# Design review: a nanobody against a Kocuria GntR family regulator

The starting design is a 122-residue nanobody (VHH) set against a GntR family transcriptional regulator from Kocuria, or possibly one domain of it.

Target sequence: MIEISQASSLPIYVQLINGVLDEIRNGELTAGDKVMSIRSLASQLEIAPNTVARAYGDLEKLGLIVSRGRKGSFVTGDAKVTAETVSNEALLFVESLSNVPDATRTAVLAQIVRLLGG

Starting nanobody: QVQLAESGGGLVQAGGSLRLSCAASGRTYRPYSMGWFRQAPGKERDFVAGISWDDDTTYYADSVKGRFTITRDNYKNTLYLQMDSLKPEDTAVYYCKGNFGDDGTGGSINVWGQGTLVTVSS

This is the structural model for those sequences.
Amino acid sequence: MIEISQASSLPIYVQLINGVLDEIRNGELTAGDKVMSIRSLASQLEIAPNTVARAYGDLEKLGLIVSRGRKGSFVTGDAKVTAETVSNEALLFVESLSNVPDATRTAVLAQIVRLLGG
Amino acid sequence: QVQLAESGGGLVQAGGSLRLSCAASGRTYRPYSMGWFRQAPGKERDFVAGISWDDDTTYYADSVKGRFTITRDNYKNTLYLQMDSLKPEDTAVYYCKGNFGDDGTGGSINVWGQGTLVTVSS
Repeated sequence: MIEISQASSLPIYVQLINGVLDEIRNGELTAGDKVMSIRSLASQLEIAPNTVARAYGDLEKLGLIVSRGRKGSFVTGDAKVTAETVSNEALLFVESLSNVPDATRTAVLAQIVRLLGG
Repeated sequence: QVQLAESGGGLVQAGGSLRLSCAASGRTYRPYSMGWFRQAPGKERDFVAGISWDDDTTYYADSVKGRFTITRDNYKNTLYLQMDSLKPEDTAVYYCKGNFGDDGTGGSINVWGQGTLVTVSS
């Protein structure tokens, strides 16, 4: 299901966001499905609940999940379209960098991380 | 323990109608959502329609919107798909999916039926 790596350079909460995006894109999570609770996912992955909570907060801001209080969190009706849009925009951006020197690409990526609050 | 069984598939002429049923059996209480998917020969499985069990919110793929109607019967735990104005491109194996509570984890599990074939002739 969702996998994380402590060896990855990506923060754990980003890995979680990517994992949920992938499950939505591949159909493992579809509109109306209940996602695992913050506590249960944190326990399964052996990570801090606050890390999962941050990822779920970002997923909700993206419109991929919605919290319904004590009932839990659920995949939204627009989740698949949104996940595909995110992936397509990322692909187009990466392709736009294919013609620049490696040093310029590295500098652009570093700036993006900084501007997003890295 | 939950099993889903689809029925109602068959051969129909273009422009015709079919109604698919999906019956849940075994120890089931209440899904979070249920839906229909289809897989045409040589293609990946595609979403067709879904329904949220809590509030009956329905979702449809653009290719079927206006032609297909998803409904449910809570007492029988049965999901239906009314398919009208059928086209040859609707030919596929149709699968029922249910998203059910996983009693031990606070999450959910997906249960799939074995599929029912719909063939739409031109």

All structures and binding outcomes here come from computation, not measurement. Numbering is sequential along each chain and follows no antibody scheme.

The nanobody sits mainly on the target loop from T30 to K34. In CDR1, Y32 lies against target K34 and F74 and hydrogen-bonds to K34, while S33 meets target G32 and D33. In CDR2, D54 forms a salt bridge with target K71, and Y59 rests on target A31 and G77. Framework F37 covers target T30.

From CDR3, K97 bonds to target T30 and pairs with target D33. The binder's N99 and S108 hydrogen-bond to the target's K34 backbone, and T105 and N110 reach target S40 and E28, respectively.

## 1. T57I/S108V

T57I/S108V scores about level with the starting design, which remains the current lead. Position 57 in CDR2 has no lasting target contact as either residue. In CDR3, valine gives up serine's hydrogen bond to the target's K34 backbone and leans against K34 instead, possibly an even trade.

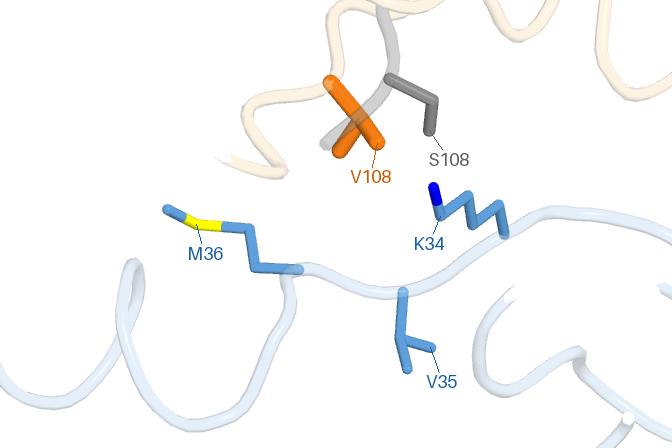
S108V beside target K34, V35 and M36, with the old side chain gray, the new one orange and target residues blue. Only one of the repeated predictions is pictured each time, with dashes for its possible hydrogen bonds; a bond that most other predictions lack is treated as absent in the text.

## 2. Y32D/S33G

With Y32D/S33G, predicted affinity falls sharply. The model cannot place this variant reliably, so its contacts are unknown. Aspartate removes the CDR1 ring that covered target K34 and F74, and glycine removes the side chain beside target G32 and D33. Either loss could be responsible, and neither replacement is kept.

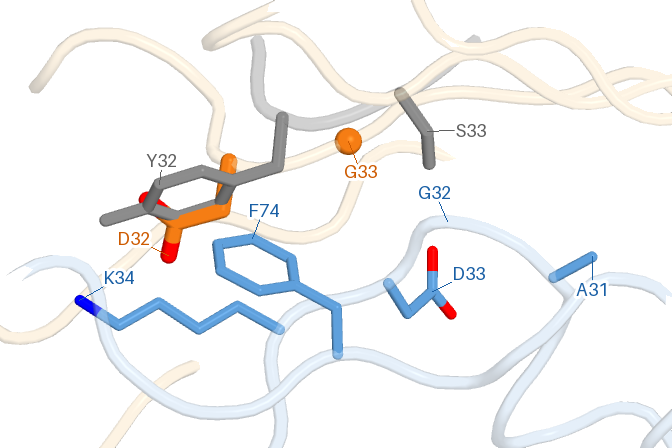
Y32D/S33G with target A31, G32, D33, K34 and F74.

## 3. Y32K/G106Y

Y32K/G106Y is far less likely to bind, by the model, and is dropped. No dependable binding position emerges. Lysine would put a positive charge beside target K34, where the tyrosine ring fitted. In CDR3, G106 only grazed target K34 through S37 and S40, and a tyrosine there may be too bulky.

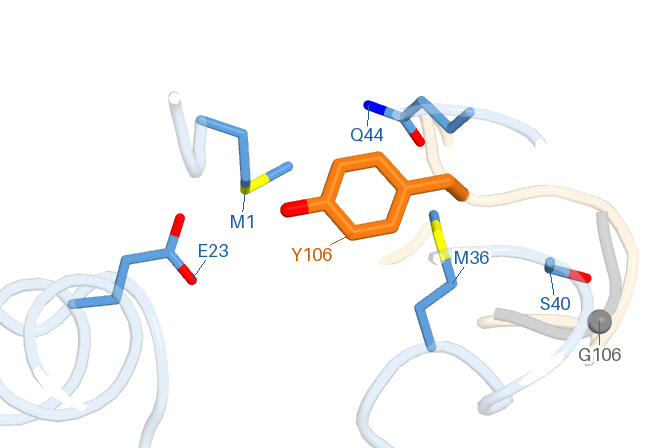
G106Y, overlaid on the earlier pose, with target M1, E23, M36, S40 and Q44.

## 4. Y59Q/N99E

The calculation strongly disfavors Y59Q/N99E, so the lead stands. The variant's placement is uncertain. Glutamine lacks the flat face that Y59 laid on target A31 and G77. Glutamate would bring a negative charge next to target D33 and could not donate the hydrogen bond that N99 likely gives the target's K34 backbone.

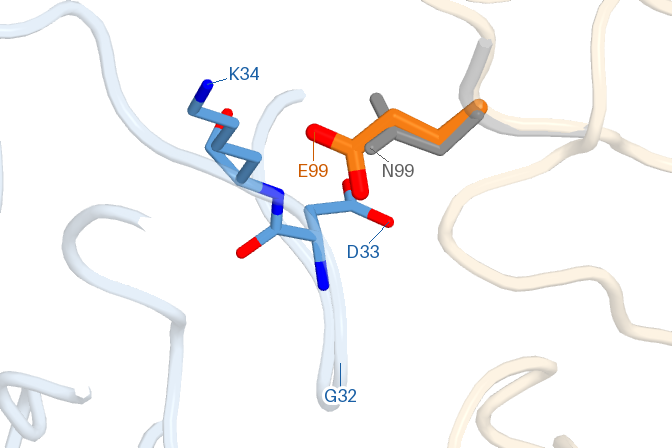
N99E, overlaid on the earlier pose, with target G32, D33 and K34.

## 5. Y32N/G107K

Y32N/G107K scores below the current lead and is set aside. Its geometry is unresolved, but asparagine probably covers less of target K34 and F74 than tyrosine does. The lysine replaces a CDR3 glycine that only brushed target M36, and its share of the effect is unknown.

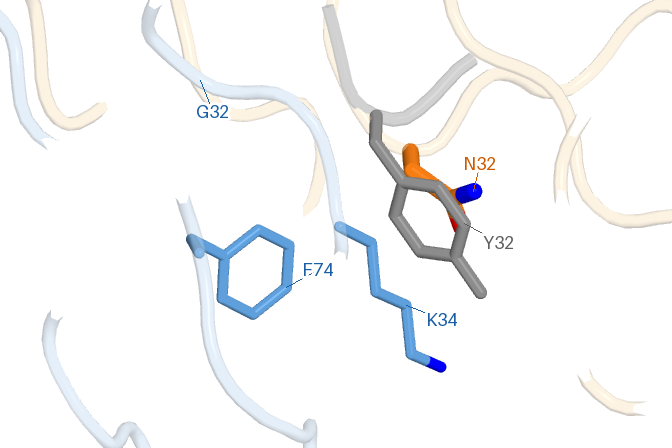
Y32N with target G32, K34 and F74.

## 6. S52F/S108V

S52F/S108V is predicted to stabilize the complex and becomes the current lead. In CDR2, S52 hardly reached target R68, whereas phenylalanine lies against both R68 and F74. An aromatic ring suits that spot because it can stack with an arginine or another ring. V108 loses serine's bond to the target's K34 backbone and makes no lasting contact. Since S108V was part of a neutral pair earlier, F52 is the likelier source of the gain, though it is never tested alone.

The nanobody also shifts. Its framework E44 gains a salt bridge to target K80 while coming close to the like-charged target E84, and framework F47 meets target G77. Binder S33 loses target G32 and D33, and Y59 leaves target A31.

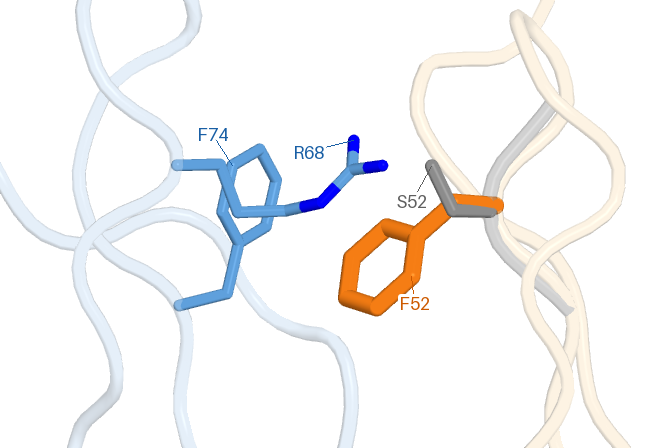
S52F with target R68 and F74, the old binder overlaid on the new pose.

## 7. D54Y/T57H

Predicted affinity drops steeply with D54Y/T57H, and the lead is unchanged. In the lead, D54 forms salt bridges with target R68 and K71, which a neutral tyrosine cannot do. T57 only skimmed R68. The lost charge is a plausible cause, although the variant has no trustworthy structure to confirm it.

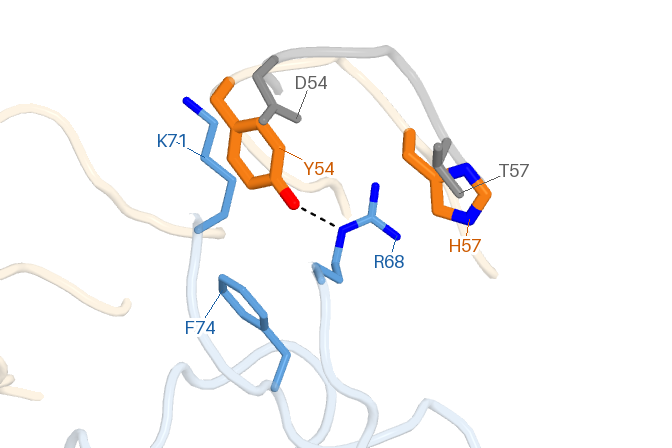
D54Y/T57H with target R68, K71 and F74.

## 8. Y29S/D56G

Y29S/D56G is more likely to bind, by the model, and both replacements carry forward. Neither position 29 in CDR1 nor 56 in CDR2 holds a target contact before or after. Elsewhere, binder S33 regains target G32, and K97 and N99 gain hydrogen bonds to the target backbone at A31 and K34, respectively. The effect seems indirect, perhaps through loop shape.

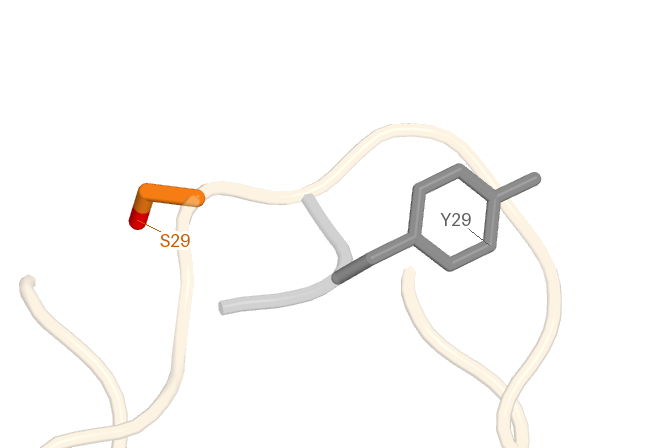
Y29S, with the old binder overlaid on the new pose and no target residue near enough to draw.

## 9. F100Y/I109L

F100Y/I109L is disfavored by the calculation and is not kept. Both CDR3 positions lack persistent target contacts in either form. Even so, binder S33 and Y59 lose their hold on target G32, and K97 loses its bond to the target's A31 backbone. A subtle change in CDR3 packing might loosen the grip on this loop.

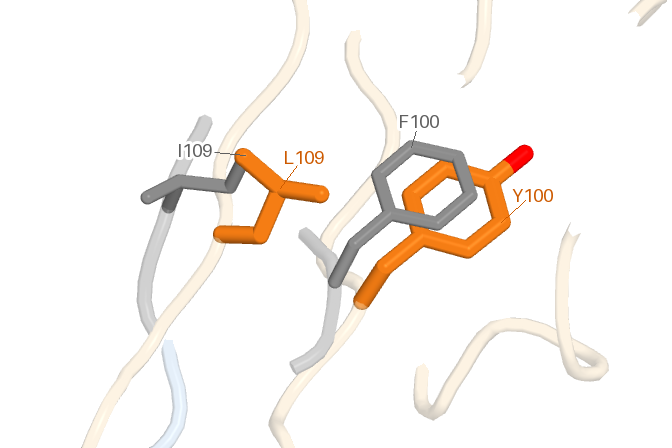
F100Y/I109L, with no target residue near enough to draw.

## 10. D54Y/T57W

D54Y/T57W scores far below the current lead and is discarded. The model finds no settled arrangement. Both D54Y variants fare very poorly with different partners, which points toward the lost salt bridges to target R68 and K71. Both also put a ring at binder position 57, so crowding near R68 remains possible.

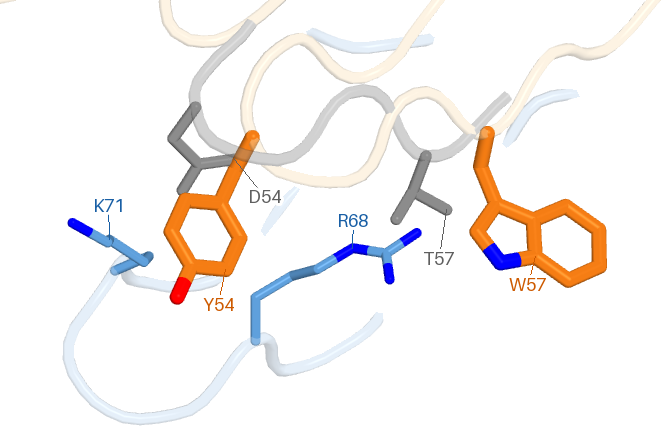
D54Y/T57W with target R68 and K71.

## 11. F52R/G104T

F52R/G104T is predicted to destabilize the complex greatly, so the lead holds. Arginine trades the ring's contacts with target R68 and F74 for a positive charge close to R68, and repulsion is a likely cost. Position 104 in CDR3 has no stable contact either way.

The nanobody moves. Its Y32, F37 and E44 lose target F74, A31 and K80, respectively, while S33, Y59 and N110 recover their starting contacts with target D33, A31 and E28.

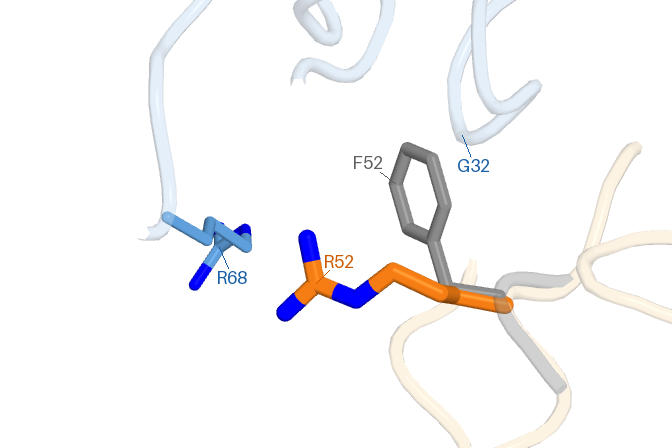
F52R with target G32 and R68, the old binder overlaid on the new pose.

## 12. Y59T/N110E

Y59T/N110E is much less likely to bind, by the model, and goes no further. Its position on the target is indeterminate. In the lead, Y59 bonds to the target's G32 backbone and rests on G77, a reach threonine probably lacks. N110 hydrogen-bonds to target D33, which would tend to repel a glutamate.

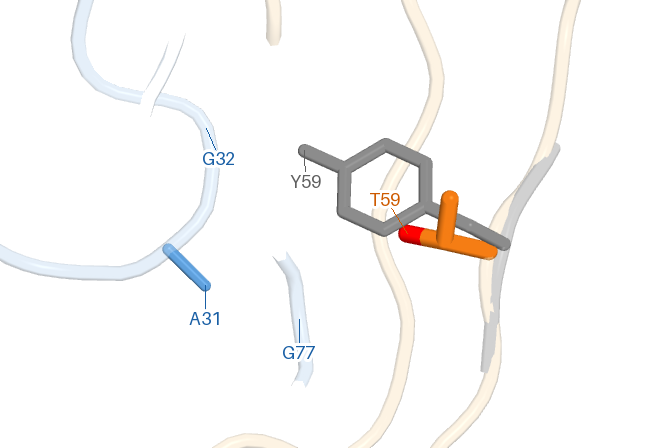
Y59T, overlaid on the earlier pose, with target A31, G32 and G77.

## 13. D54G/K97R

For D54G/K97R, predicted affinity falls a long way, and the lead is retained. No reliable complex is modelled. Glycine removes the carboxylate that paired with target R68 and K71. Arginine keeps the charge of K97, but its broader tip may not fit among target T30, A31 and D33. With D54 also gone, arginine cannot be judged separately.

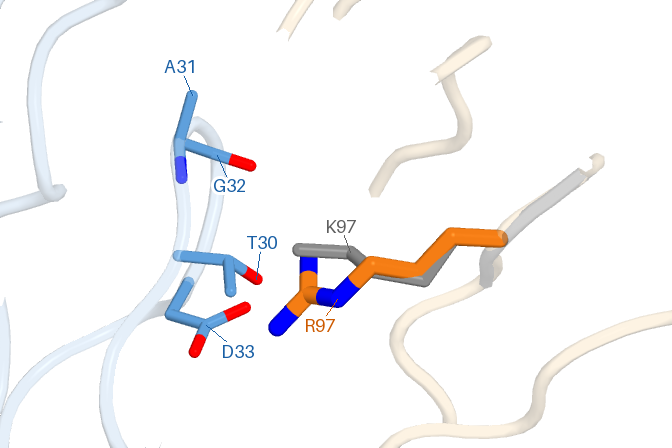
K97R, overlaid on the earlier pose, with target T30, A31, G32 and D33.

## 14. Y32T/N110H

The calculation heavily disfavors Y32T/N110H, and neither replacement is adopted. Threonine loses the ring's contacts with target K34 and F74. Histidine still touches target D33, but without asparagine's hydrogen bond. Binder S33, K97 and N99 also lose contacts with target G32, A31 and K34, suggesting that the whole loop is held more loosely.

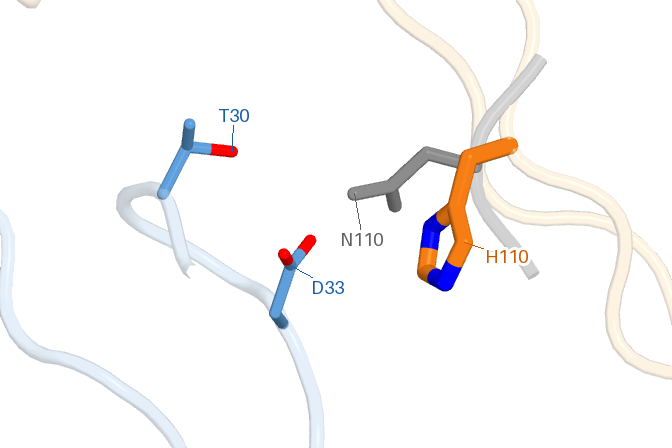
N110H with target T30 and D33.

## 15. F100Y/G101E

F100Y/G101E scores above the current lead and takes its place. Neither CDR3 position has a sustained target contact before or after, so the contacts do not explain the gain. F100Y was disfavored alongside I109L, which suggests that the partner replacement matters, although the lead's gain cannot be assigned to G101E alone.

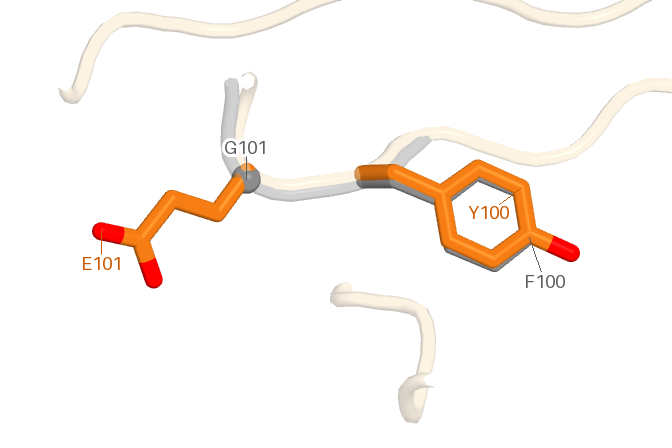
F100Y/G101E, with no target residue near enough to draw.

## 16. D55N/Y59V

D55N/Y59V is predicted to destabilize the complex severely and is left behind. The model cannot dock it with certainty. Asparagine removes the charge that CDR2's D55 paired with target R68. Valine cannot make tyrosine's bond to the target's G32 backbone and offers less surface to G77.

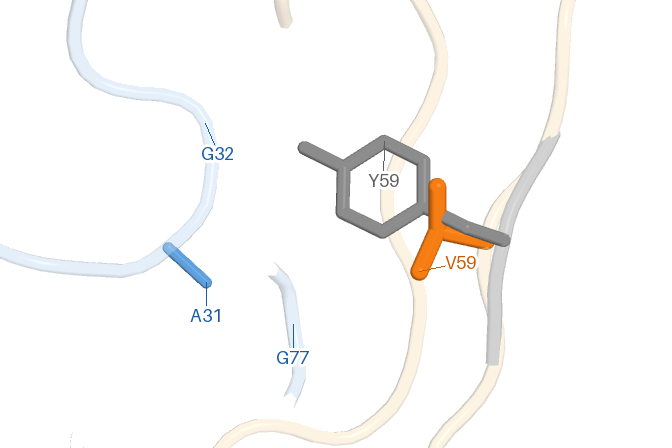
Y59V, overlaid on the earlier pose, with target A31, G32 and G77.

## 17. Y32F/D55A

Y32F/D55A scores well below the current lead, by a large margin, and is not kept. Phenylalanine preserves the contacts with target K34 and F74. Alanine, however, loses the salt bridge to target R68 and scarcely reaches it, while binder D54 loses its own R68 bridge and its packing against target K71. This implicates D55A, without ruling out a role for the tyrosine hydroxyl.

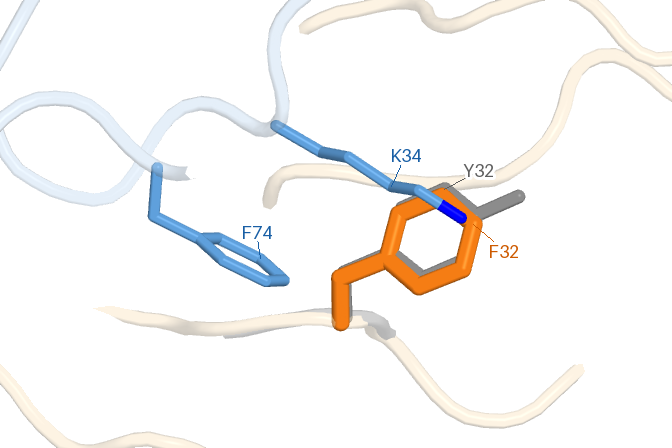
Y32F with target K34 and F74.

## The final design and what this target wants

The best design is variant 15, which carries Y29S/S52F/D56G/F100Y/G101E/S108V. It scores far above the start, and its interface is modelled with confidence.

Final nanobody: QVQLAESGGGLVQAGGSLRLSCAASGRTSRPYSMGWFRQAPGKERDFVAGIFWDDGTTYYADSVKGRFTITRDNYKNTLYLQMDSLKPEDTAVYYCKGNYEDDGTGGVINVWGQGTLVTVSS

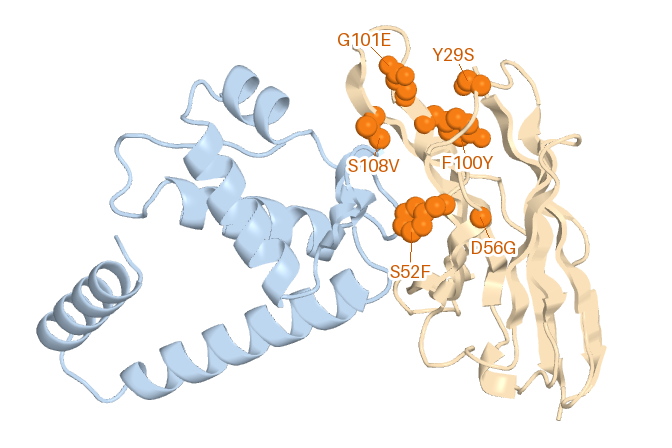
The final complex, with the target pale blue, the binder pale orange and side chains that differ from the start as orange spheres.

Because replacements came in pairs, preferences at single positions are inferences. On the target's R68, K71 and F74 strand surface, the predictions favor aromatic rings and negative charge. Binder Y32 covers K34 and F74, F52 covers R68 and F74, and D54 and D55 supply the salt bridges.

Along the target's T30 to K34 loop, they favor hydrogen-bonding partners: S33 and Y59 for the G32 backbone, K97 for T30, A31 and D33, N99 for D33 and the K34 backbone, and N110 for D33. Binder F37, F47 and Y59 add flat surfaces over target T30, A31 and G77. Framework E44 pairs with target K80, although it lies near target E84, and binder D62 similarly approaches target D78.

The predictions argue against removing the rings at binder positions 32 and 59, neutralizing D54 or D55, placing a positive charge beside target R68, or placing an acid beside target D33. Loop positions without direct contacts also deserve attention, since two of the three predicted gains arise there.